# Nanobody substitutions at a tyrosine-bearing site on a MEMO1 family protein

A loop tyrosine, directly following a histidine, marked the site studied on the target, the bacterial MEMO1 family protein ENQ53_01560. The binder was a 117-residue nanobody, numbered sequentially along its chain rather than by an antibody scheme. All structures and effects on binding were computed by modelling, and none was measured.

Target sequence: MIREPVVSGVFYPSDKKKLLRDLDNFIYLSKSQENAKMIISPHAGYVYSGHVAGATFSCIKVPDSVIILGPNHTGLGRRFAIMSEGEWLTPLGGVKINEELAKVIKNKSKLFEEDYLAHVQEHSIEVQLPFMLYKNPDIKIVPICVMHGHYNMLKELGILIAESIMEFKEDVLIVVSSDMSHYLPQEEAVKRDNMAIDRILNLDALGLLETCTNFNITMCGVYPSVIGIEAAKTLGAKESILVKYATSGDINRDYRKVVGYCGIIVK

Starting binder: QVQLVESGGGLVQPGGSLRLSCAASRSVLMYLPVGWYRQAPGKERESVASHDIYGGTEYADSVKGRFTISRDNAKNTVYLQMNSLKPEDTAVYYCTTEANYGEETSWGQGTQVTVSS

Modelled complex:
């Protein structure tokens, strides 16, 4: 199964040379890079959030195997939709599915259902791929599109992902795709986003979910984040680092209604 | 690139209604903020309405309560419903997207709206 990009030329350049130029500007090469268990990275157009995503990817090694958890914006497909075979196309080349890792994950729970429909129009995972390919051209991915679930279900799925990674016996990075709050004035956005970020930095997945619900924090990737945090904790993560926070107002100077962006590393 | 094409303009009497359409060349409007602008003869182009990707709308004070912007992602189209039209609404109406990559705002040919007796 071949997945074509749906936002190339819209969220990021469709031209390879222009895309590489953007990535050269966003990603800083460092002497020391973390072996992270999980990251959170934003998925807005690169003009708005590429500098946050790039800063985050600059701080980590990207191994050959990546599990990408993204929110379902379209409402299409299964609740926890996995693609276990095929290839995702980008202007930088094709990214193959890690079929072995995907099969291990699917065998852990019937909730992980094979489904292309959830992915075909969903941009949240696609937007992350150029950053990963820039860092490691040999990546293989397991894309999982996530709708919703109660905490105990999401925690269980996170534990099963961690167990799958331990069985796989190679390094695996979990990438969680999410923007933060939407449509708030700058000061309120920062206030609410910091509440969510504080929960993530304390690896408090239940608290993150409850905080977003109780304070109307429109973090689109909250459910993927709960899964990712619980997986990282099961893998032994003890520390998380806020790499960068910014808003759309930092780019377009319109601070009346902003979207928040964060980059977080969990190790 | 996303190309946007306006339609639905015409001649209408004061108090009448028109519905403008804006069709995109690709099925990507669900990912993009969209705005309607207008330009009357001898005047500067002005914002009329905007619809962001999360359902937020904004309207110029001169049209608030009379105009409604909406989306149909299945038809890949944005609409501007114009009610209680006034002669001062006479203009060429353009739709555009704020987030076209490469920082270029694409302006089409627009659609003429004329409000007169």
């Amino acid at each position: 199964m071949i997945r074509e990009p749906v936002v190339s030329g819209v969220f990021y350049p469709s031209d390879k040379k222009k895309l590489l130029r953007d990535l050269d500007n966003f990603i800083y090469l460092s002497k020391s890079q973390e072996n992270a268990k999980m990251i959170i990275s934003p998925h807005a157009g690169y003009v708005y959030s590429g500098h946050v995503a790039g800063a985050t990817f600059s701080c980590i090694k990207v191994p050959d195997s990546v599990i990408i958890l993204g929110p379902n914006h379209t409402g299409l497909g299964r609740r926890f939709a996995i693609m276990s075979e095929g290839e995702w196309l980008t202007p930088l080349g094709g990214v193959k599915i890690n079929e072995e890792l995907a099969k291990v994950i699917k065998n852990k729970s019937k909730l992980f259902e094979e489904d292309y429909l959830a992915h075909v129009q969903e941009h949240s995972i696609e937007v992350q791929l150029p950053f990963m390919l820039y860092k490691n051209p040999d990546i293989k991915i397991v894309p999982i599109c996530v709708m919703h679930g109660h905490y105990n279900m999401l925690k269980e799925l996170g534990i099963l992902i961690a167990e799958s990674i331990m069985e796989f016996k190679e390094d695996v990075l979990i990438v969680v795709s999410s923007d933060m709050s939407h449509y708030l004035p700058q000061e309120e956005a920062v206030k609410r986003d910091n509440m969510a970020i504080d929960r993530i930095l304390n690896l408090d997945a239940l608290g993150l979910l409850e905080t977003c619900t109780n304070f109307n924090i429109t973090m689109c990737g909250v459910y993927p984040s709960v899964i990712g945090i619980e997986a990282a904790k099961t893998l032994g993560a003890k520390e998380s680092i806020l790499v960068k926070y910014a808003t759309s107002g930092d780019i377009n100077r319109d601070y009346r209604k902003v979207v928040g962006y964060c980059g977080i590393i969990v190790k | 690139q996303v190309q946007l094409v306006e339609s639905g303009g015409g001649l209408v009497q004061p108090g009448g209604s028109l519905r403008l359409s804006c069709a995109a060349s690709r099925s990507v409007l669900m990912y993009l903020p969209v705005g309607w602008y207008r330009q009357a003869p001898g005047k500067e182009r002005e914002s009329v309405a905007s619809h962001d990707i999360y359902g937020g709308t904004e309207y110029a004070d001169s049209v608030k309560g009379r105009f409604t912007i909406s989306r149909d992602n299945a038809k890949n189209t944005v609409y501007l419903q114009m009610n209680s039209l006034k002669p001062e609404d006479t203009a060429v109406y353009y739709c555009t997207t704020e987030a076209n990559y490469g920082e270029e705002t694409s302006w089409g040919q627009g659609t003429q709206v004329t409000v007169s007796s």

In the starting model, CDR1 lay against the target's Val6 to Phe11 loop and reached Gln121 and His123. CDR2 met target His182 and Tyr183, while CDR3 made contact mainly through binder Tyr101. Each design was built on, and compared with, the best so far, called the template.

## Asn100His and Glu103Ser

In CDR3, Asn100 only grazed target Gly9, and Glu103 had no stable contact. Carrying both substitutions, the binder was predicted to be stronger, and it became the template.

His100 rested on target Tyr48, Ser103 remained free, and binder Gln1 gained a backbone hydrogen bond with Gly9. Contact between the histidine and tyrosine rings may have helped, although removing the glutamate's charge could also have contributed.

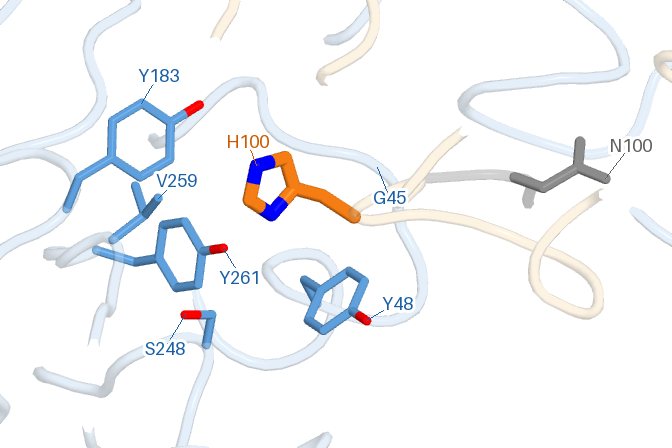
Asn100His near target Tyr48, Tyr183 and Tyr261, with the old binder laid onto the new pose (old side chain gray, new orange, target residues blue). The close-ups each come from a single predicted structure, whose polar contacts are dashed; the text goes by what most predictions agree on, which may be fewer bonds.

## Pro33Asp and Asp52Phe

Pro33 in CDR1 brushed target Tyr183, and Asp52 in CDR2 packed against it. Introduced together, the substitutions improved the predicted affinity and were carried forward.

Asp33 contacted and hydrogen-bonded to Tyr183, while Phe52 lay against Tyr183 and Lys257. The pair plausibly suited both the polar hydroxyl and the nonpolar ring of the tyrosine. CDR3 also resettled, with Ala99 on target Tyr48 and backbone hydrogen bonds from His100 to Tyr261 and from Tyr101 to Gly45. Binder Tyr54 lost its hold on His182.

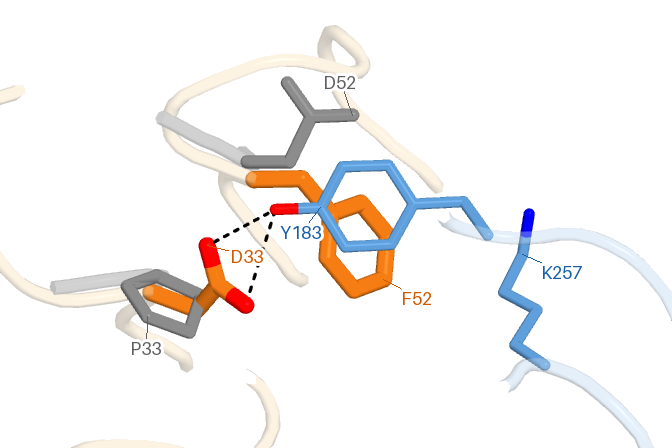
Asp52Phe and Pro33Asp with target Tyr183 and Lys257.

## Asp33Phe and Tyr101Asn

Asp33 was hydrogen-bonded to target Tyr183. Tyr101 contacted Ala44, Asp179 and His182, with hydrogen bonds to His182 and the Gly45 backbone. As a result of the substitutions, predicted affinity fell sharply, and the template was retained.

No reliable pose emerged, so new contacts could not be assigned. Phenylalanine cannot replace the aspartate's hydrogen bond, and asparagine offers far less packing surface than tyrosine; either could have been responsible.

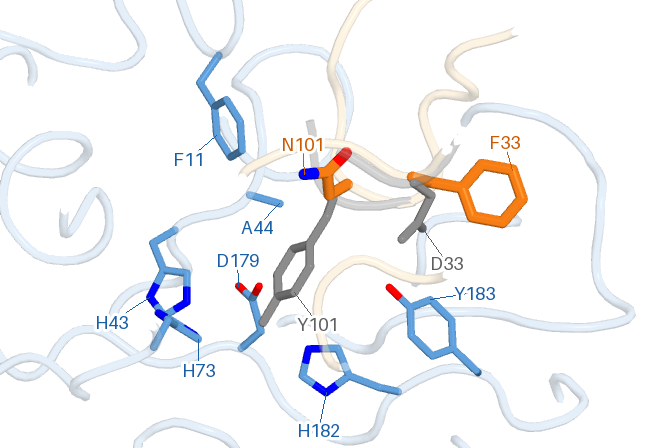
Tyr101Asn and Asp33Phe with target Ala44, Asp179, His182 and Tyr183.

## Tyr54Pro and His100Phe

Tyr54 in CDR2 lay on target His73, while His100 touched Val259 and bonded through its backbone to Tyr261. When both were replaced, predicted binding stayed about level, and the template stood.

Pro54 contacted Tyr183. Phe100 kept the backbone bond and packed against Tyr183, Lys257 and Val259, while binder Tyr101 left Ala44. Either both substitutions were tolerated or their effects cancelled.

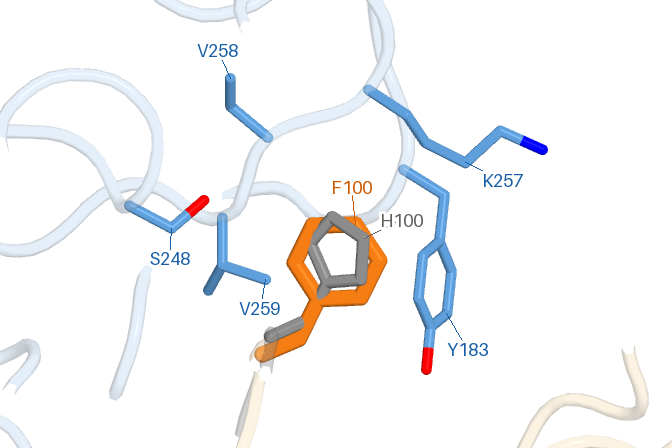
His100Phe with target Tyr183, Lys257 and Val259.

## Tyr54Gly and His100Pro

The same residues, Tyr54 on target His73 and His100 on Val259 and Tyr261, were changed again. With glycine and proline, the binder was predicted to be far weaker, and neither was kept.

The pose shifted: Pro100 met Phe11 without the Tyr261 bond, and Gly54 scarcely reached Tyr183. Binder Met30 gained contact with Thr74, but Val28 left Val10, Asp33 stopped packing on Tyr183, and the Gln1 bond disappeared. Proline restricts the backbone and lacks an amide hydrogen, which may have disrupted CDR3, though glycine could also have loosened CDR2.

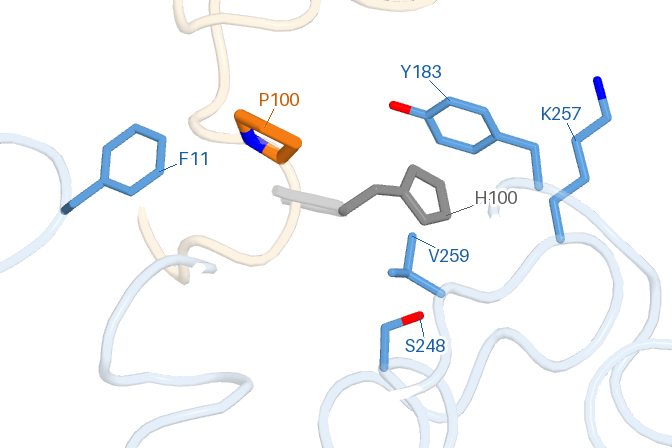
His100Pro with target Phe11, Tyr183 and Val259.

## Leu32Met and Phe52Trp

Leu32 in CDR1 rested on target Val10, and Phe52 on Tyr183 and Lys257. The two substitutions compromised the predicted affinity and were discarded.

Met32 still met Val10, but Trp52 touched only Tyr183. Although binder Tyr54 regained His182, Asp33 lost its packing on Tyr183, Ala99 left Tyr48, and the Gln1 bond was lost. The larger indole may have crowded the arrangement around Tyr183, but its effect was not isolated.

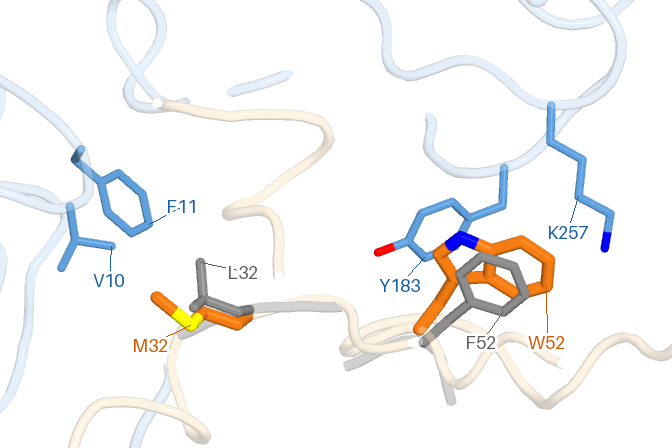
Phe52Trp and Leu32Met with target Val10, Tyr183 and Lys257.

## Glu98Asp and Tyr101Trp

Glu98 in CDR3 had no persistent contact, whereas Tyr101 engaged target Ala44, Gly45, Asp179 and His182. Following the substitutions, predicted affinity increased, and this design became the template.

Trp101 packed against Phe11, Ala44, His123 and Val259, kept the Gly45 backbone bond and hydrogen-bonded to Tyr183. Asp98 only skimmed Tyr48. Binder Gly102 gained a backbone bond with Gly45, while Ser103 lost one with Val10. The indole's broad fit in a largely nonpolar pocket was a plausible cause, though Asp98 may have helped shape the loop.

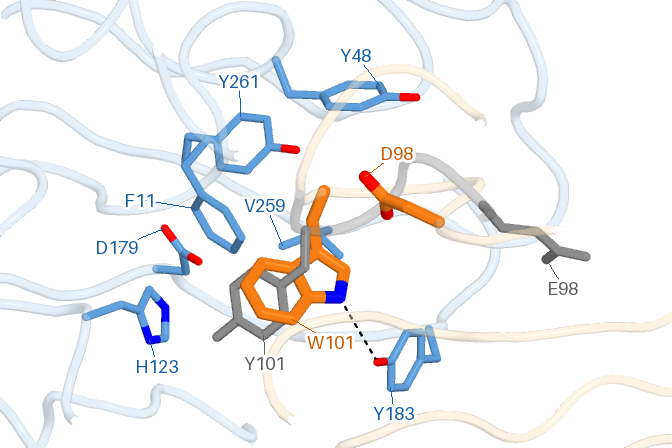
Tyr101Trp and Glu98Asp with target Phe11, Tyr48, His123, Tyr183 and Val259.

## Arg26Leu and Glu58Tyr

Arg26 in CDR1 hydrogen-bonded to the backbone of target Ser8, and Glu58 in CDR2 formed a salt bridge with Lys257. When both were replaced, predicted binding went down, so the template was kept.

Leu26 found no lasting partner, and Tyr58 hardly touched Lys257. The Gln1 bond and the contact of Trp101 with Val259 also went. Losing one or both polar links probably cost more than the uncharged replacements returned.

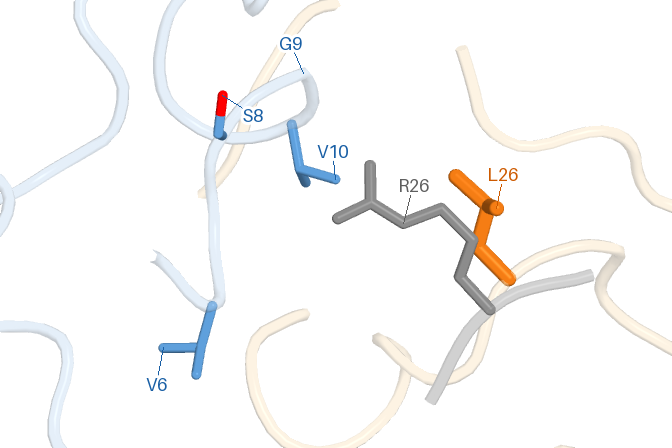
Arg26Leu with target Val6, Ser8, Gly9 and Val10.

## Tyr31Gly and Gly55Ala

Tyr31 in CDR1 nestled among target Val6, Val7, Phe11, Gln121 and His123 and hydrogen-bonded to the Gln121 backbone. Gly55 in CDR2 lightly touched Tyr183. Carrying the substitutions, the binder was predicted to be much weaker and was set aside.

The model gave no dependable pose. Removal of the well-enclosed tyrosine was the likelier cause, although alanine might have strained a backbone conformation that needed glycine.

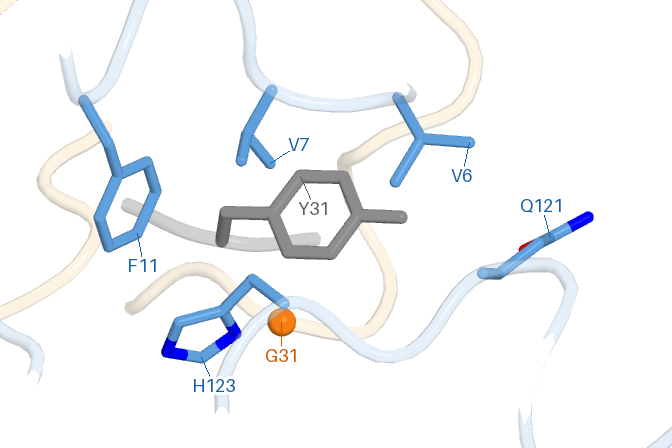
Tyr31Gly with target Val6, Val7, Phe11, Gln121 and His123.

## Leu32His and His100Ala

Leu32 contacted target Val10. His100 lay against Lys257 and hydrogen-bonded to its backbone, besides bonding to Tyr261. Introduced into the template, the substitutions severely compromised predicted affinity and were not retained.

His32 made only glancing contact with Val10, and Ala100 kept just the backbone bond to Tyr261. Binder Trp101 gained contact with His182. A polar ring probably suited Val10 poorly, and alanine was likely too short to reach Lys257.

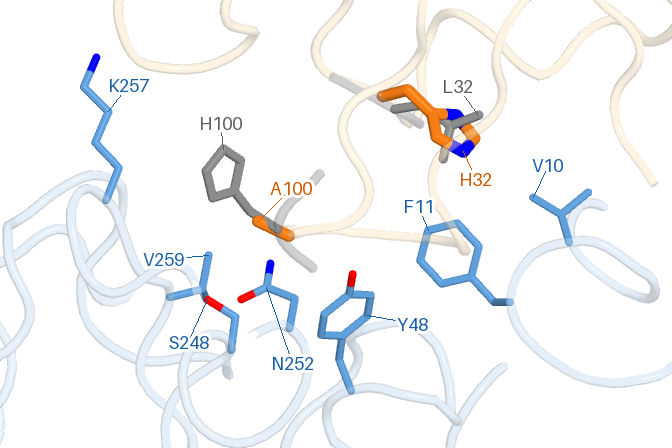
His100Ala and Leu32His with target Val10, Phe11, Lys257 and Val259.

## Asp98Ser and Ser103Ile

Asp98 skimmed target Tyr48, and Ser103 now rested on Val10. As a result of the substitutions, predicted affinity decreased, leaving the template unchanged.

Ser98 had no steady partner, and Ile103 lay against Asn252 instead of Val10. His100 lost its grip on Lys257, and Gly102 lost its bond with Gly45. These indirect losses suggested that one or both substitutions had repositioned CDR3.

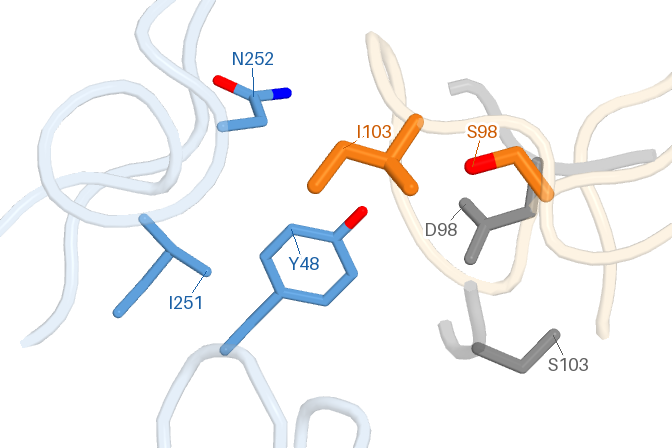
Ser103Ile and Asp98Ser near target Tyr48, Ile251 and Asn252, with the old binder laid onto the new pose.

## Phe52Leu and His100Phe

Phe52 touched target Tyr183 and Lys257, while His100 engaged Lys257 and Tyr261. With both replaced, predicted binding held roughly steady, and the template remained.

Leu52 kept only Tyr183. Phe100 packed against Tyr183 and Lys257 and preserved the Tyr261 bond, but not the hydrogen bond to Lys257. As Phe100 had now appeared in two neutral designs, a ring at this position seemed to matter more than histidine's polarity.

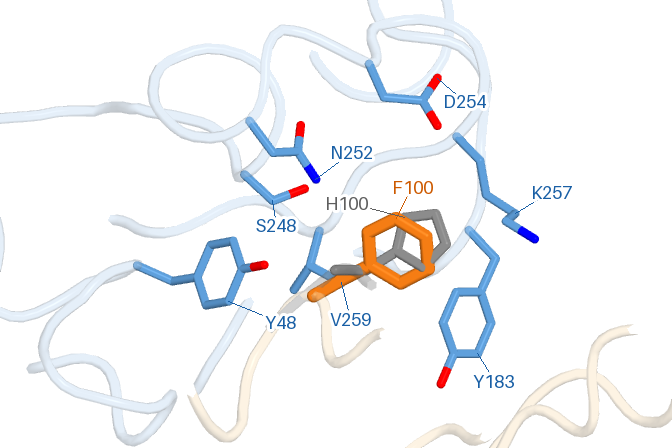
His100Phe with target Tyr48, Tyr183, Lys257 and Val259.

## Tyr31Ser and Phe52Asp

Tyr31 filled its pocket between target Val6, Val7, Phe11, Gln121 and His123, and Phe52 bridged Tyr183 and Lys257. Carrying the substitutions, the binder was predicted to be far weaker, and it was dropped.

Ser31 hydrogen-bonded to His123 and touched Phe11 but lost the rest of the pocket; Asp52 contacted only Tyr183. Binder Met30 and Leu32 found new contacts, while CDR3 lost links to Ala44, Gly45 and Lys257. A small residue at 31 again appeared inadequate, although the reversion at 52 may have shared the cost.

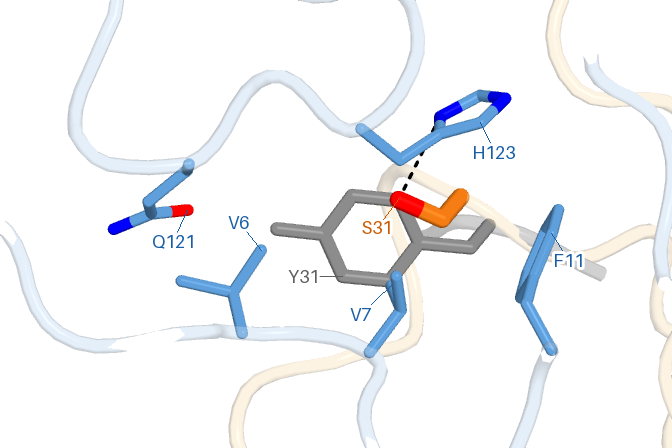
Tyr31Ser with target Val6, Val7, Phe11, Gln121 and His123.

## Trp101Ile and Glu104Leu

Trp101 contacted target Phe11, Ala44, His123 and Val259 and bonded to Gly45 and Tyr183. Glu104, also in CDR3, lay on Val47. Together the substitutions improved predicted affinity, giving a new template.

Ile101 packed against Tyr183 and Val259, Leu104 brushed Tyr48, and binder Tyr54 gained a backbone hydrogen bond to Tyr183. However, the Gly45 bonds and the contact of Ser103 with Val10 disappeared, so the contacts did not readily explain the gain. Removing a charge beside nonpolar Val47 may have helped.

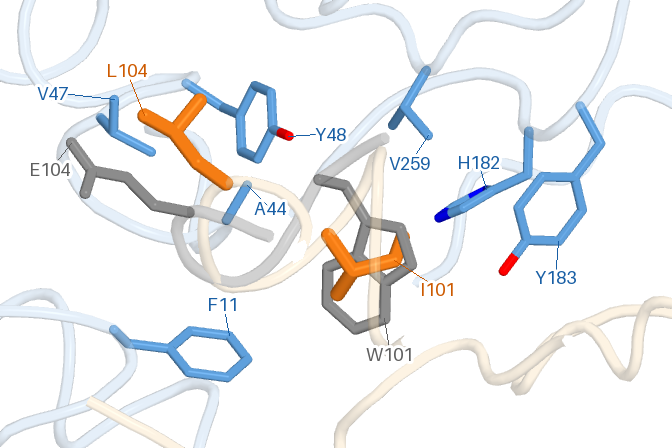
Trp101Ile and Glu104Leu with target Val47, Tyr48, Tyr183 and Val259.

## Tyr54Glu and Ile101Trp

Tyr54 lay against target His73, His182 and Tyr183, with a backbone bond to Tyr183. Ile101 touched Tyr183 and Val259. After the substitutions, predicted affinity decreased, and the template was kept.

Glu54 contacted His182 and Tyr183 and hydrogen-bonded to His182, but lost His73 and the backbone bond. Trp101 returned to Phe11, Ala44, His123 and Gly45, without Tyr183 or Val259. Weaker engagement of Tyr183 from both positions was a possible reason.

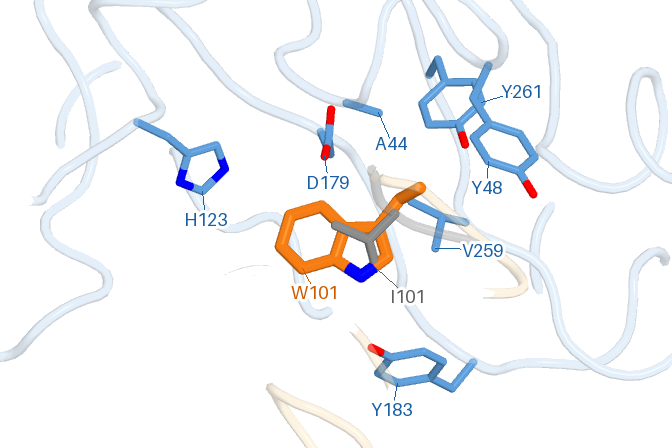
Ile101Trp with target Ala44, His123, Tyr183 and Val259.

## The final design

The best design was the template produced by Trp101Ile and Glu104Leu. Relative to the start, it carried Pro33Asp, Asp52Phe, Glu98Asp, Asn100His, Tyr101Ile, Glu103Ser and Glu104Leu. It was predicted to bind far better, with moderate confidence in the modelled interface.

Final binder: QVQLVESGGGLVQPGGSLRLSCAASRSVLMYLDVGWYRQAPGKERESVASHFIYGGTEYADSVKGRFTISRDNAKNTVYLQMNSLKPEDTAVYYCTTDAHIGSLTSWGQGTQVTVSS

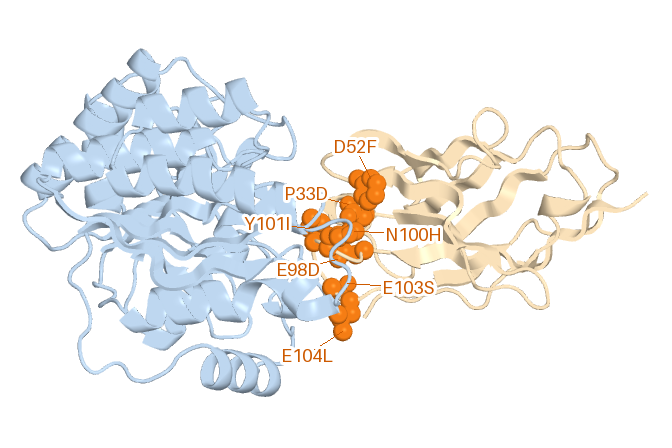
The whole final complex, with the target pale blue, the binder pale orange and side chains differing from the start as orange spheres.

## What the predictions favored

Because substitutions came in pairs, preferences at single positions remained inferences. The predictions favored anchoring CDR1 with Tyr31 in the pocket formed by target Val6, Val7, Phe11, Gln121 and His123, and covering Val10 with nonpolar Val28 and Leu32. They also favored surrounding target Tyr183 with a hydrogen-bonding Asp33, a nonpolar phenylalanine or leucine at 52, Tyr54 and a hydrophobic residue at 101, where isoleucine did best alongside Leu104. Position 100 suited histidine or phenylalanine, with its backbone bonded to target Tyr261. Binder Arg26 and Glu58 supplied polar links to Ser8 and Lys257 that appeared worth keeping.

The predictions disfavored designs with small residues at 31, proline or alanine at 100, histidine at 32, or Phe33 combined with Asn101. Less severe losses accompanied Trp52, Glu54 and Ile103, and a larger side chain or a wider set of contacts did not reliably improve predicted binding.